How does a small protein grip a surface that mixes oily and charged side chains? This site on RusA, a crossover junction endodeoxyribonuclease from Bradyrhizobium, is mostly helical, with a tryptophan and a leucine set among glutamates, arginines and lysines. A binder has to cover the greasy part while leaving the polar groups with partners or water.

The target sequence is: MIVVTLPFPPSTNNLFINTSRGRIRSSKYDQWATEAGWELLRQRPAKAIGPVSLIFEFEAGKDKRKRDITNLLKAPEDLLVKHGIIEADDNTIVQSISANWNAEVTGVRIAIKPLQGNASHGSGTQQPA

The starting design, a 63-residue minibinder, is: MERAIAELDEAVEVMYRLNKSVMREAKRKGLTESEDYKRAMRLLGKAMDAVVEIYAVLEKMAQ

Predicted complex (target, then binder):
């Protein structure tokens, strides 16, 4: 099981903005992705191969705003794919997601549970980059 | 390559702290909507992407 911690993510409705040239990434999303990316690199997480289950735990009581937990999933999931921690975010890879508020968490904690194969063992079938 | 990768780990720690400092100081000065800040954050993102590639190359050389 792979565990990472990241800064509290932006809501899905704050990831993109509309411009005269079309829909682009917001500066808020870019800044979060950069900060979270450095934090992810510091953690040197193992990379999952094949299908996974994801368990998200979000900082409870970060502020007094009312928040929809489902709007917090997109940015961290996209970051995990970008950095190759999981192979994709479609139904061939992400088999289940659970999400909870947790008072003991700062930012977001993500547990990545490989469902098949030996992502971390390396004996025999490891794919070189 | 173990020493080079270890030194890159130290550089990542420094870059992480730099990113935090830029964000904190810009917020304190009210600069987070400025184009210079947005450019600085994009460049830090590009540096992060380059570091990911450096890790990949060094790890391959170590095999």
């Amino acid at each position: 099981m792979i565990v990472v911690t990241l800064p509290f993510p932006p809501s899905t409705n704050n990831l993109f903005i509309n411009t005269s040239r079309g829909r682009i990434r917001s500066s808020k999303y870019d800044q979060w992705a950069t900060e979270a990316g450095w934090e992810l690199l510091r953690q040197r997480p193992a990379k999952a191969i094949g299908p996974v289950s994801l368990i998200f735990e979000f900082e409870a009581g970060k502020d007094k705003r009312k928040r929809d937990i489902t709007n917090l999933l997109k940015a961290p999931e996209d970051l995990l794919v970008k950095h190759g921690i999981i192979e994709a975010d479609d139904n061939t890879i992400v088999q289940s997601i659970s999400a909870n508020w947790n008072a003991e968490v700062t930012g977001v904690r993500i547990a990545i549970k490989p469902l098949q194969g030996n992502a971390s063992h390396g004996s025999g079938t490891q794919q070189p980059a | 390559m173990e020493r080079a990768i270890a030194e890159l780990d130290e550089a990542v720690e420094v870059m992480y702290r730099l990113n935090k400092s830029v964000m904190r100081e810009a917020k304190r000065k009210g600069l987070t909507e400025s184009e210079d800040y947005k450019r600085a954050m994009r460049l830090l993102g590009k540096a992060m992407d380059a570091v990911v590639e450096i890790y990949a190359v060094l790890e391959k050389m170590a095999q």

All structures and binding outcomes here are computed predictions, not laboratory observations. Each trial changes the binder and is compared with the current lead, initially the starting design, which meets the target with two helices.

Q: How would you characterise the effect of Val52 to Ile on binding?

A: Favourable: predicted binding improves. On the second helix, Val52 rests against target Leu41, whereas the longer isoleucine reaches target His83. Binder Lys20 also gains a salt bridge to target Glu39, and binder Ala47 meets target Trp38. The extra carbon may improve the fit in this setting. This variant becomes the current lead.

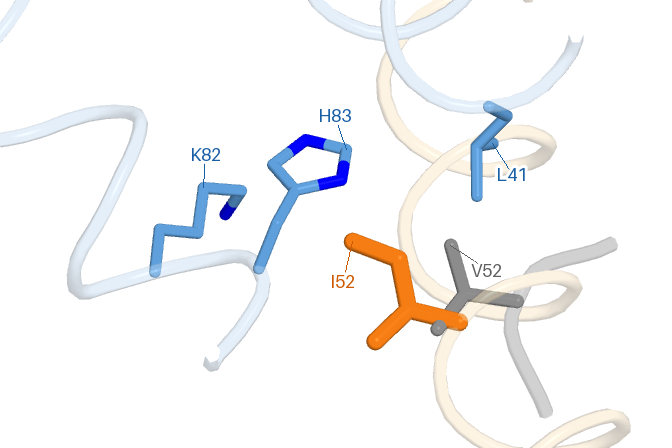
Val52 to Ile near target Leu41, Lys82 and His83, with the old side chain gray, the new one orange and target residues blue. Here and below, any dashes link polar atoms that lie close in one sampled model; only those that persist from model to model count as bonds in the text.

Q: Is the variant with Asp49 to Ser and Glu59 to Asp worth pursuing?

A: Not for binding, which is predicted to be about the same. At position 49 on the second helix, a salt bridge to target Lys82 becomes a hydrogen bond. Position 59 loses its faint contact with target Lys47, and binder Met48 trades target Thr34 and His83 for Lys82. The salt bridge seems dispensable, and the current lead stays.

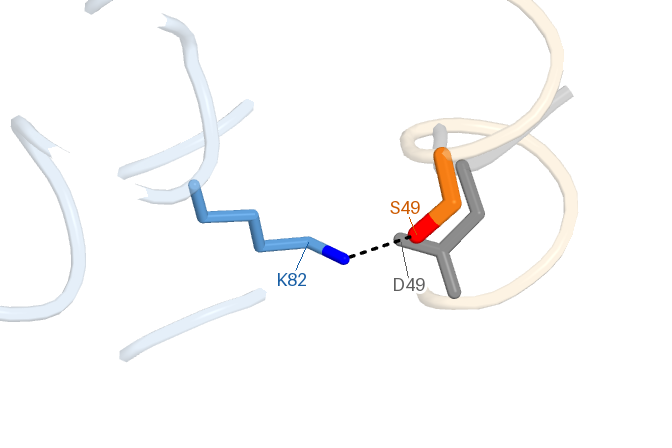
Asp49 to Ser beside target Lys82.

Q: What happens if we go with Ile5 to Lys and Glu10 to Arg?

A: Very little, according to the prediction. Neither of these first-helix positions holds a steady target contact, before or after. Lys5 brings a positive charge near target Arg44 without evident cost, perhaps because water screens it. Neither change is kept.

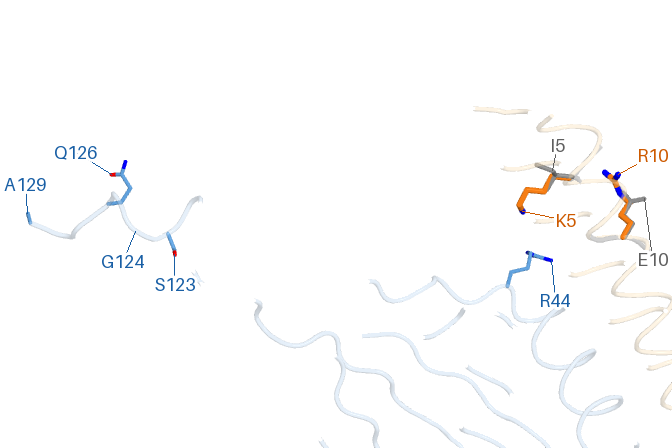
Ile5 to Lys and Glu10 to Arg, with target Arg44, Ser123, Gly124, Gln126 and Ala129.

Q: What is the effect of Asn19 to Thr together with Met48 to Asn?

A: Favourable: the modelled binding is stronger. Thr19, on the first helix, keeps the asparagine's contact with target Trp38. On the second, Met48 spreads across target Thr34, Gly37, Trp38 and His83. The shorter Asn48 retains Gly37 and Trp38 and adds a hydrogen bond to the Gly37 backbone.

Glycine leaves the backbone accessible, which plausibly suits a small amide, though neither change can take the credit alone. Elsewhere, binder Lys20, Tyr37 and Lys38 settle against target Glu35, Gln31 and Ser27 respectively, while binder Ala47 leaves Trp38. Both changes join the current lead.

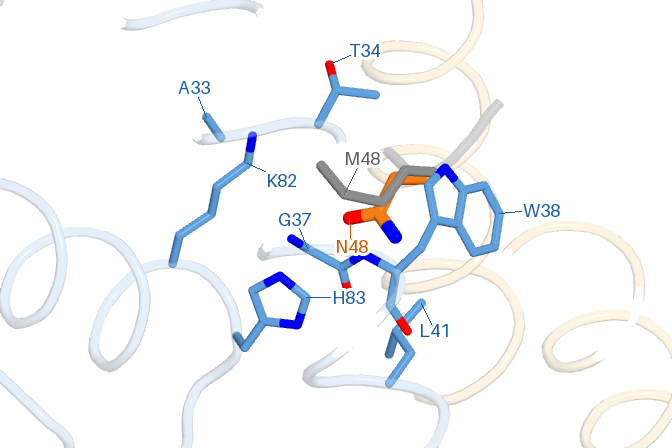
Met48 to Asn among target Thr34, Gly37, Trp38, Leu41 and His83.

Q: Is Val12 to Ser with Tyr16 to Ile worth pursuing?

A: No, it is predicted to bind far worse. On the first helix, Val12 nestles against target Trp38, Leu41 and Arg42, but serine only grazes Trp38. Ile16 keeps the tyrosine's contacts with Trp38 and Arg42 but loses target Glu39. Poorer coverage of this patch is a likely cause, and either change could contribute. Both are dropped.

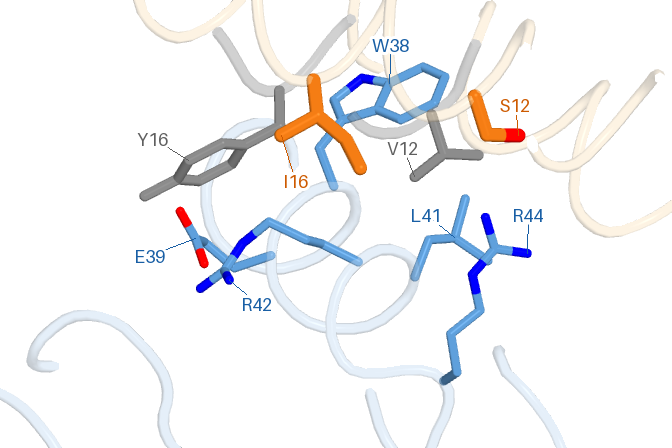
Val12 to Ser and Tyr16 to Ile facing target Trp38, Glu39, Leu41 and Arg42.

Q: What happens to binding with Thr19 to Leu and Met41 to Tyr?

A: It gets weaker in the model. Leu19 keeps target Trp38 and adds Glu35, while Tyr41, on the second helix, preserves the methionine's contacts with target Gln31 and Thr34. However, binder Gly45 loses a backbone hydrogen bond to Thr34, and binder Lys20 and Tyr37 lose their close fit with Glu35 and Gln31. The added bulk may nudge neighbours out of place. The current lead stands.

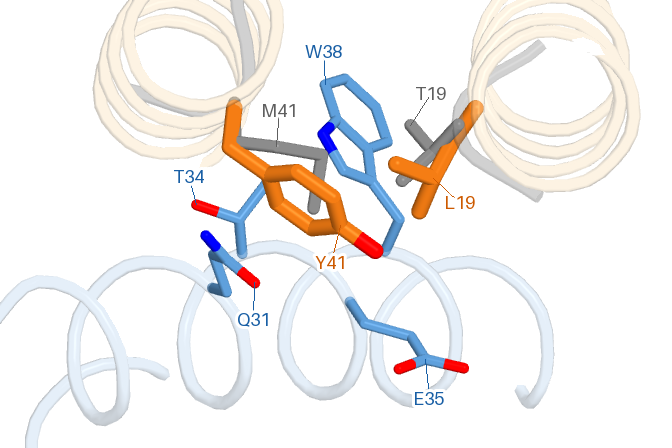
Thr19 to Leu and Met41 to Tyr, with target Gln31, Thr34, Glu35 and Trp38.

Q: How would you describe the effect of Ile52 to Leu and Glu59 to Arg?

A: Neutral: computed binding is essentially unaltered. Leucine lies against target Lys82 and His83, just as isoleucine does in the current lead. Arg59 replaces a glancing contact with target Lys47 by a nearby like charge, apparently tolerated at this edge of the site. Neither is adopted.

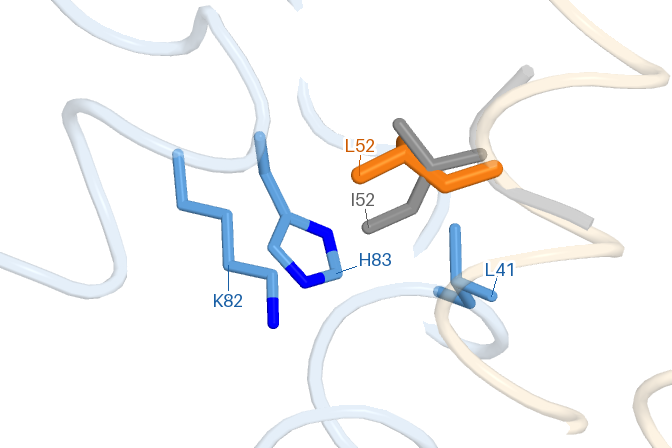
Ile52 to Leu near target Leu41, Lys82 and His83.

Q: Is changing Ile52 back to Val worthwhile?

A: Not for binding, which is expected to stay about level. Valine keeps target His83 and exchanges Lys82 for Leu41. Isoleucine's earlier advantage does not reappear, so it may depend on the surrounding residues, which now include binder Asn48. Ile52 stays.

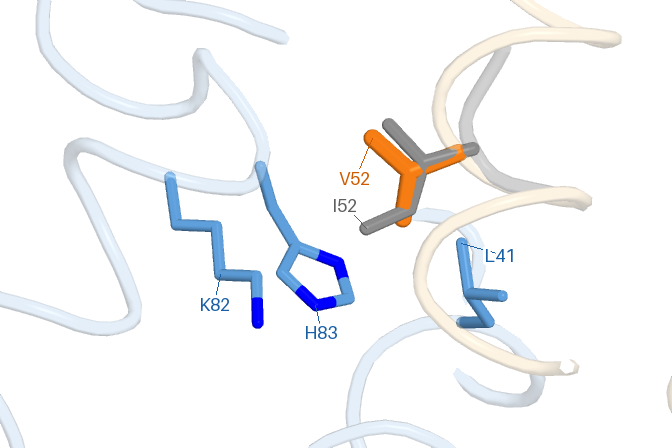
Ile52 to Val with target Leu41, Lys82 and His83.

Q: What happens if we go with Lys20 to Met?

A: Predicted binding hardly moves. Lys20, on the first helix, lies along target Glu35 and forms a salt bridge with it, whereas methionine only brushes it. Exposed ion pairs often earn little because water competes for both partners, which may apply here. Lys20 is retained.

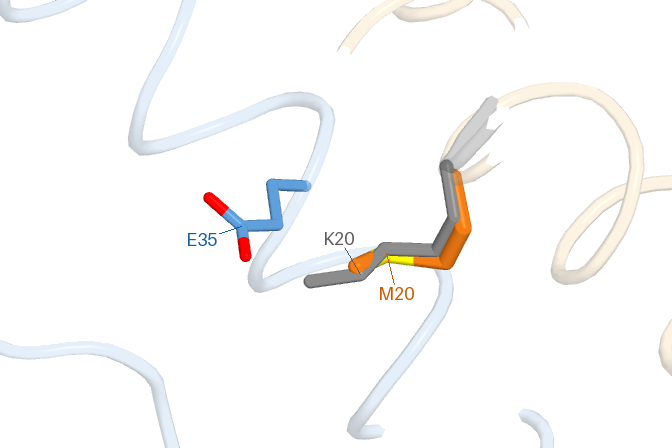
Lys20 to Met beside target Glu35.

Q: How does Val12 to Tyr affect binding?

A: Very unfavourably: predicted binding suffers badly. Tyrosine keeps target Trp38, Leu41 and Arg42, and adds hydrogen bonds to target Arg44 and the Leu41 backbone. Binder Glu13 moves closer to Arg42, while binder Ile52 loses target Lys82. These contacts do not explain so large a drop, though the ring may be too big for the space valine fills. The change is discarded.

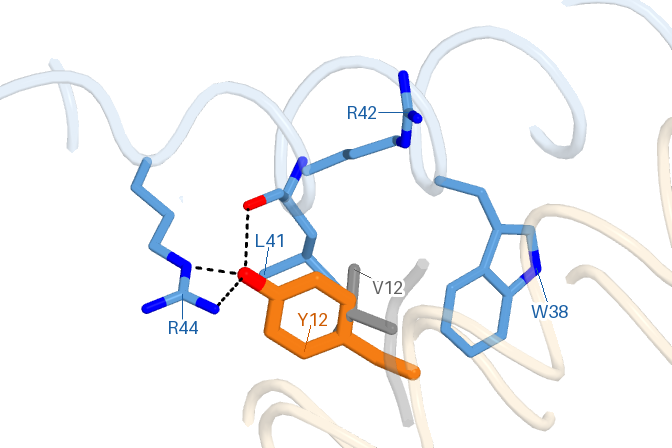
Val12 to Tyr among target Trp38, Leu41, Arg42 and Arg44.

Q: Is the variant with Asp9 to Ala and Val51 to Tyr worth taking further?

A: Not for binding; the prediction is much the same. Alanine gives up the first helix's salt bridge to target Arg44, which binder Tyr55 now leans on. Tyr51, on the second helix, keeps target Trp38 but loses Leu41. The changes may each be mild or may offset one another. The current lead remains.

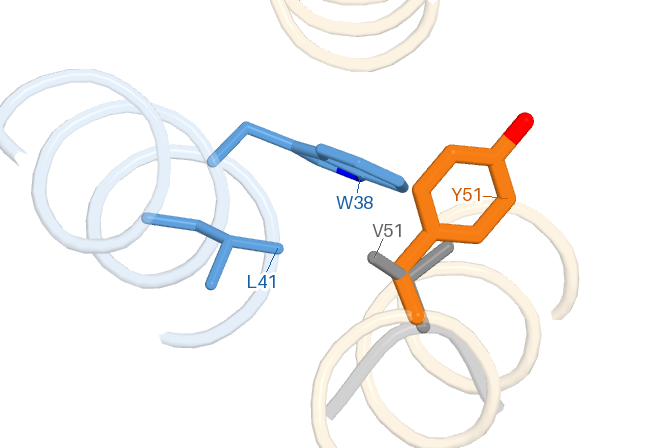
Val51 to Tyr near target Trp38 and Leu41.

Q: What happens with Val12 to Leu and Met23 to Trp?

A: Modelled binding gets much weaker. Leu12 touches the same target residues as valine, while Trp23, further along the first helix, barely maintains the methionine's contact with target Glu35. Binder Lys20 loosens against Glu35, and binder Ile52 leaves target Lys82. Either change could be responsible, but the result fits a need for valine's compact, branched shape at position 12. Neither is kept.

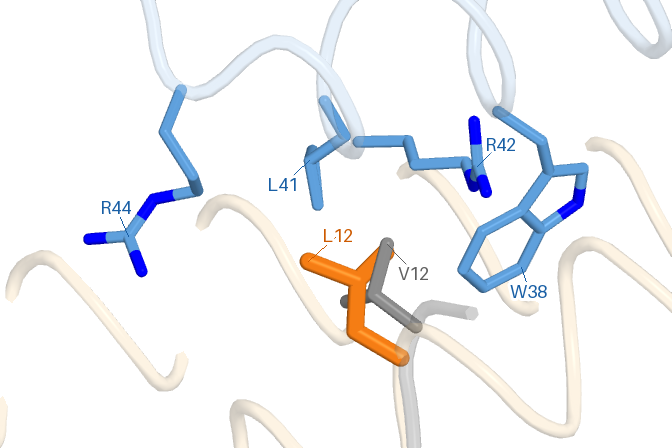
Val12 to Leu with target Trp38, Leu41, Arg42 and Arg44.

Q: How would you characterise Glu13 to Trp combined with Lys20 to His?

A: Neutral: predicted binding is about level. Both first-helix positions give up salt bridges. Trp13 instead lies against its former partner, target Arg42, and His20 stays against target Glu35 while hydrogen bonding to Glu39. Other kinds of contact seem able to stand in for these charge pairs. The current lead is unchanged.

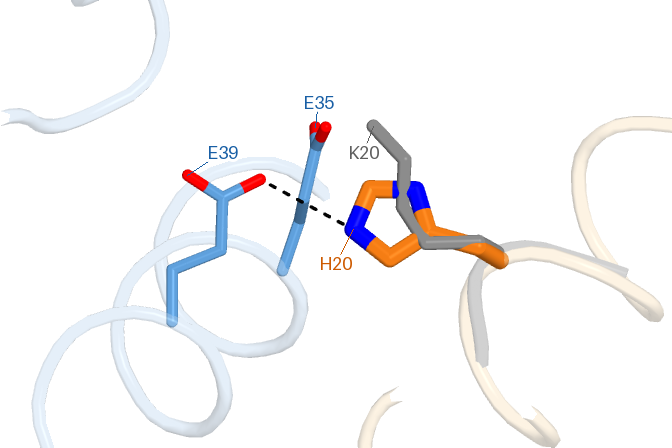
Lys20 to His near target Glu35 and Glu39.

Q: Is Thr32 to Asn worth pursuing?

A: Not for binding, which is computed to be roughly the same. This loop threonine only skims target Gln31, and asparagine has no steady contact, so there is probably little to lose. Thr32 stays.

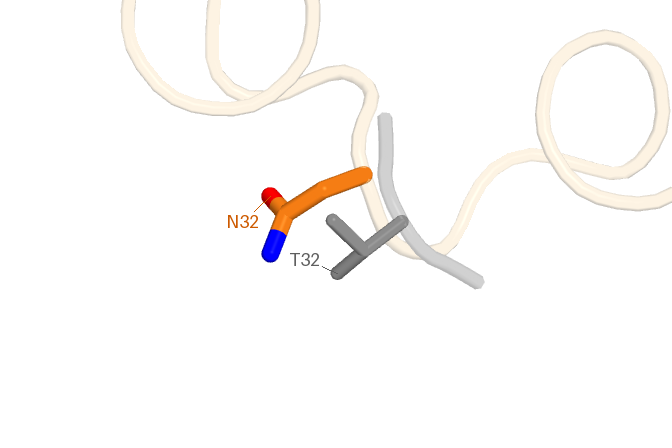
Thr32 to Asn, with no target residue close enough to be drawn.

Q: What happens if we go with Met41 to Phe and Ile52 to Tyr?

A: Predicted binding falls sharply. Phe41 keeps target Gln31 and Thr34, while Tyr52 keeps target His83 and swaps Lys82 for Leu41. Binder Tyr55 and Glu59 engage target Arg44 as binder Asp9 loosens from it. Binder Gly45 loses its backbone hydrogen bond to Thr34, as it does alongside Tyr41. Rings may stop the second helix from seating closely, although their effects cannot be separated. Both are dropped.

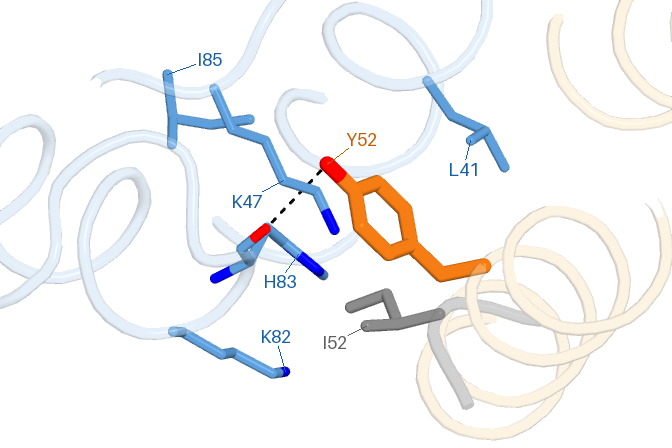
Ile52 to Tyr among target Leu41, Lys47, Lys82, His83 and Ile85.

Q: What is the effect of Glu13 to His and Tyr37 to Asn?

A: Neutral: expected binding is little altered. His13 rests against target Arg42 in place of the salt bridge, and Asn37, on the second helix, hydrogen bonds to target Gln31 where the tyrosine leans on it. Binder Thr32 and Glu33 gain hydrogen bonds to target Gln31 and Ser27 respectively. This polar rim seems to accept several arrangements, and the current lead stays.

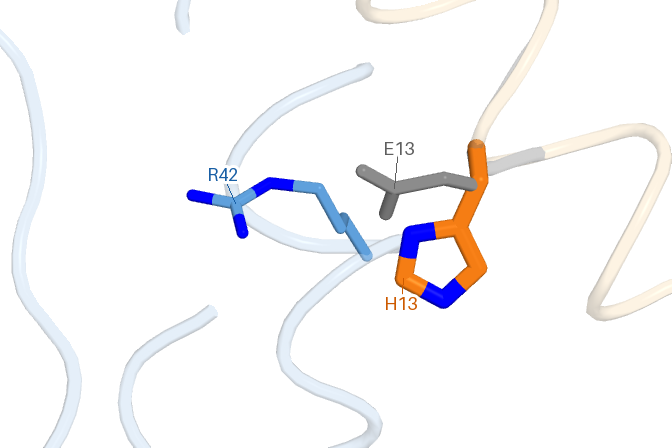
Glu13 to His beside target Arg42.

The best design overall carries Val52 to Ile, Asn19 to Thr and Met48 to Asn. It is predicted to bind far better than the start, with a confidently modelled interface.

Its sequence is: MERAIAELDEAVEVMYRLTKSVMREAKRKGLTESEDYKRAMRLLGKANDAVIEIYAVLEKMAQ

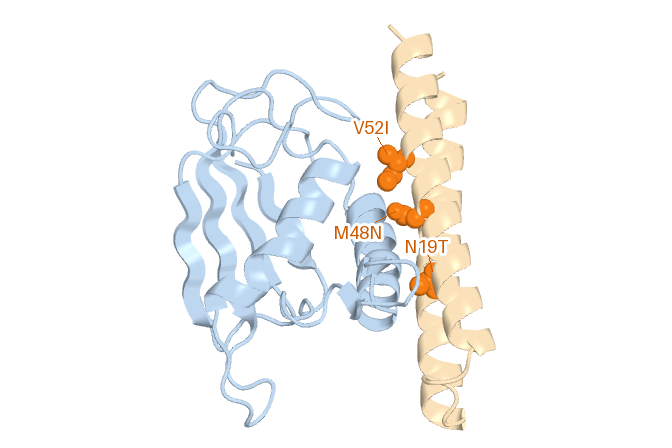
The final complex, with the target pale blue, the binder pale orange and side chains that differ from the start as orange spheres.

So what does this target want? The predictions favour close coverage of its Trp38, Leu41 and Arg42, with binder Val12 at the centre and Met15, Tyr16 and Val51 around it. They favour the pairing of a small Thr19 beside target Trp38 with Asn48 bonding to the target's Gly37 backbone. Binder position 41 fares best as a flexible methionine near target Thr34, and position 52 as valine, isoleucine or leucine near target His83.

The salt bridges from binder positions 9, 13, 20 and 49 look replaceable. What the predictions discourage is replacing Val12, since every variant that does so fares far worse, and, less certainly because those changes come in pairs, putting aromatic rings at binder positions 23, 41 or 52. At this site, a snug fit appears to count for more than extra contacts.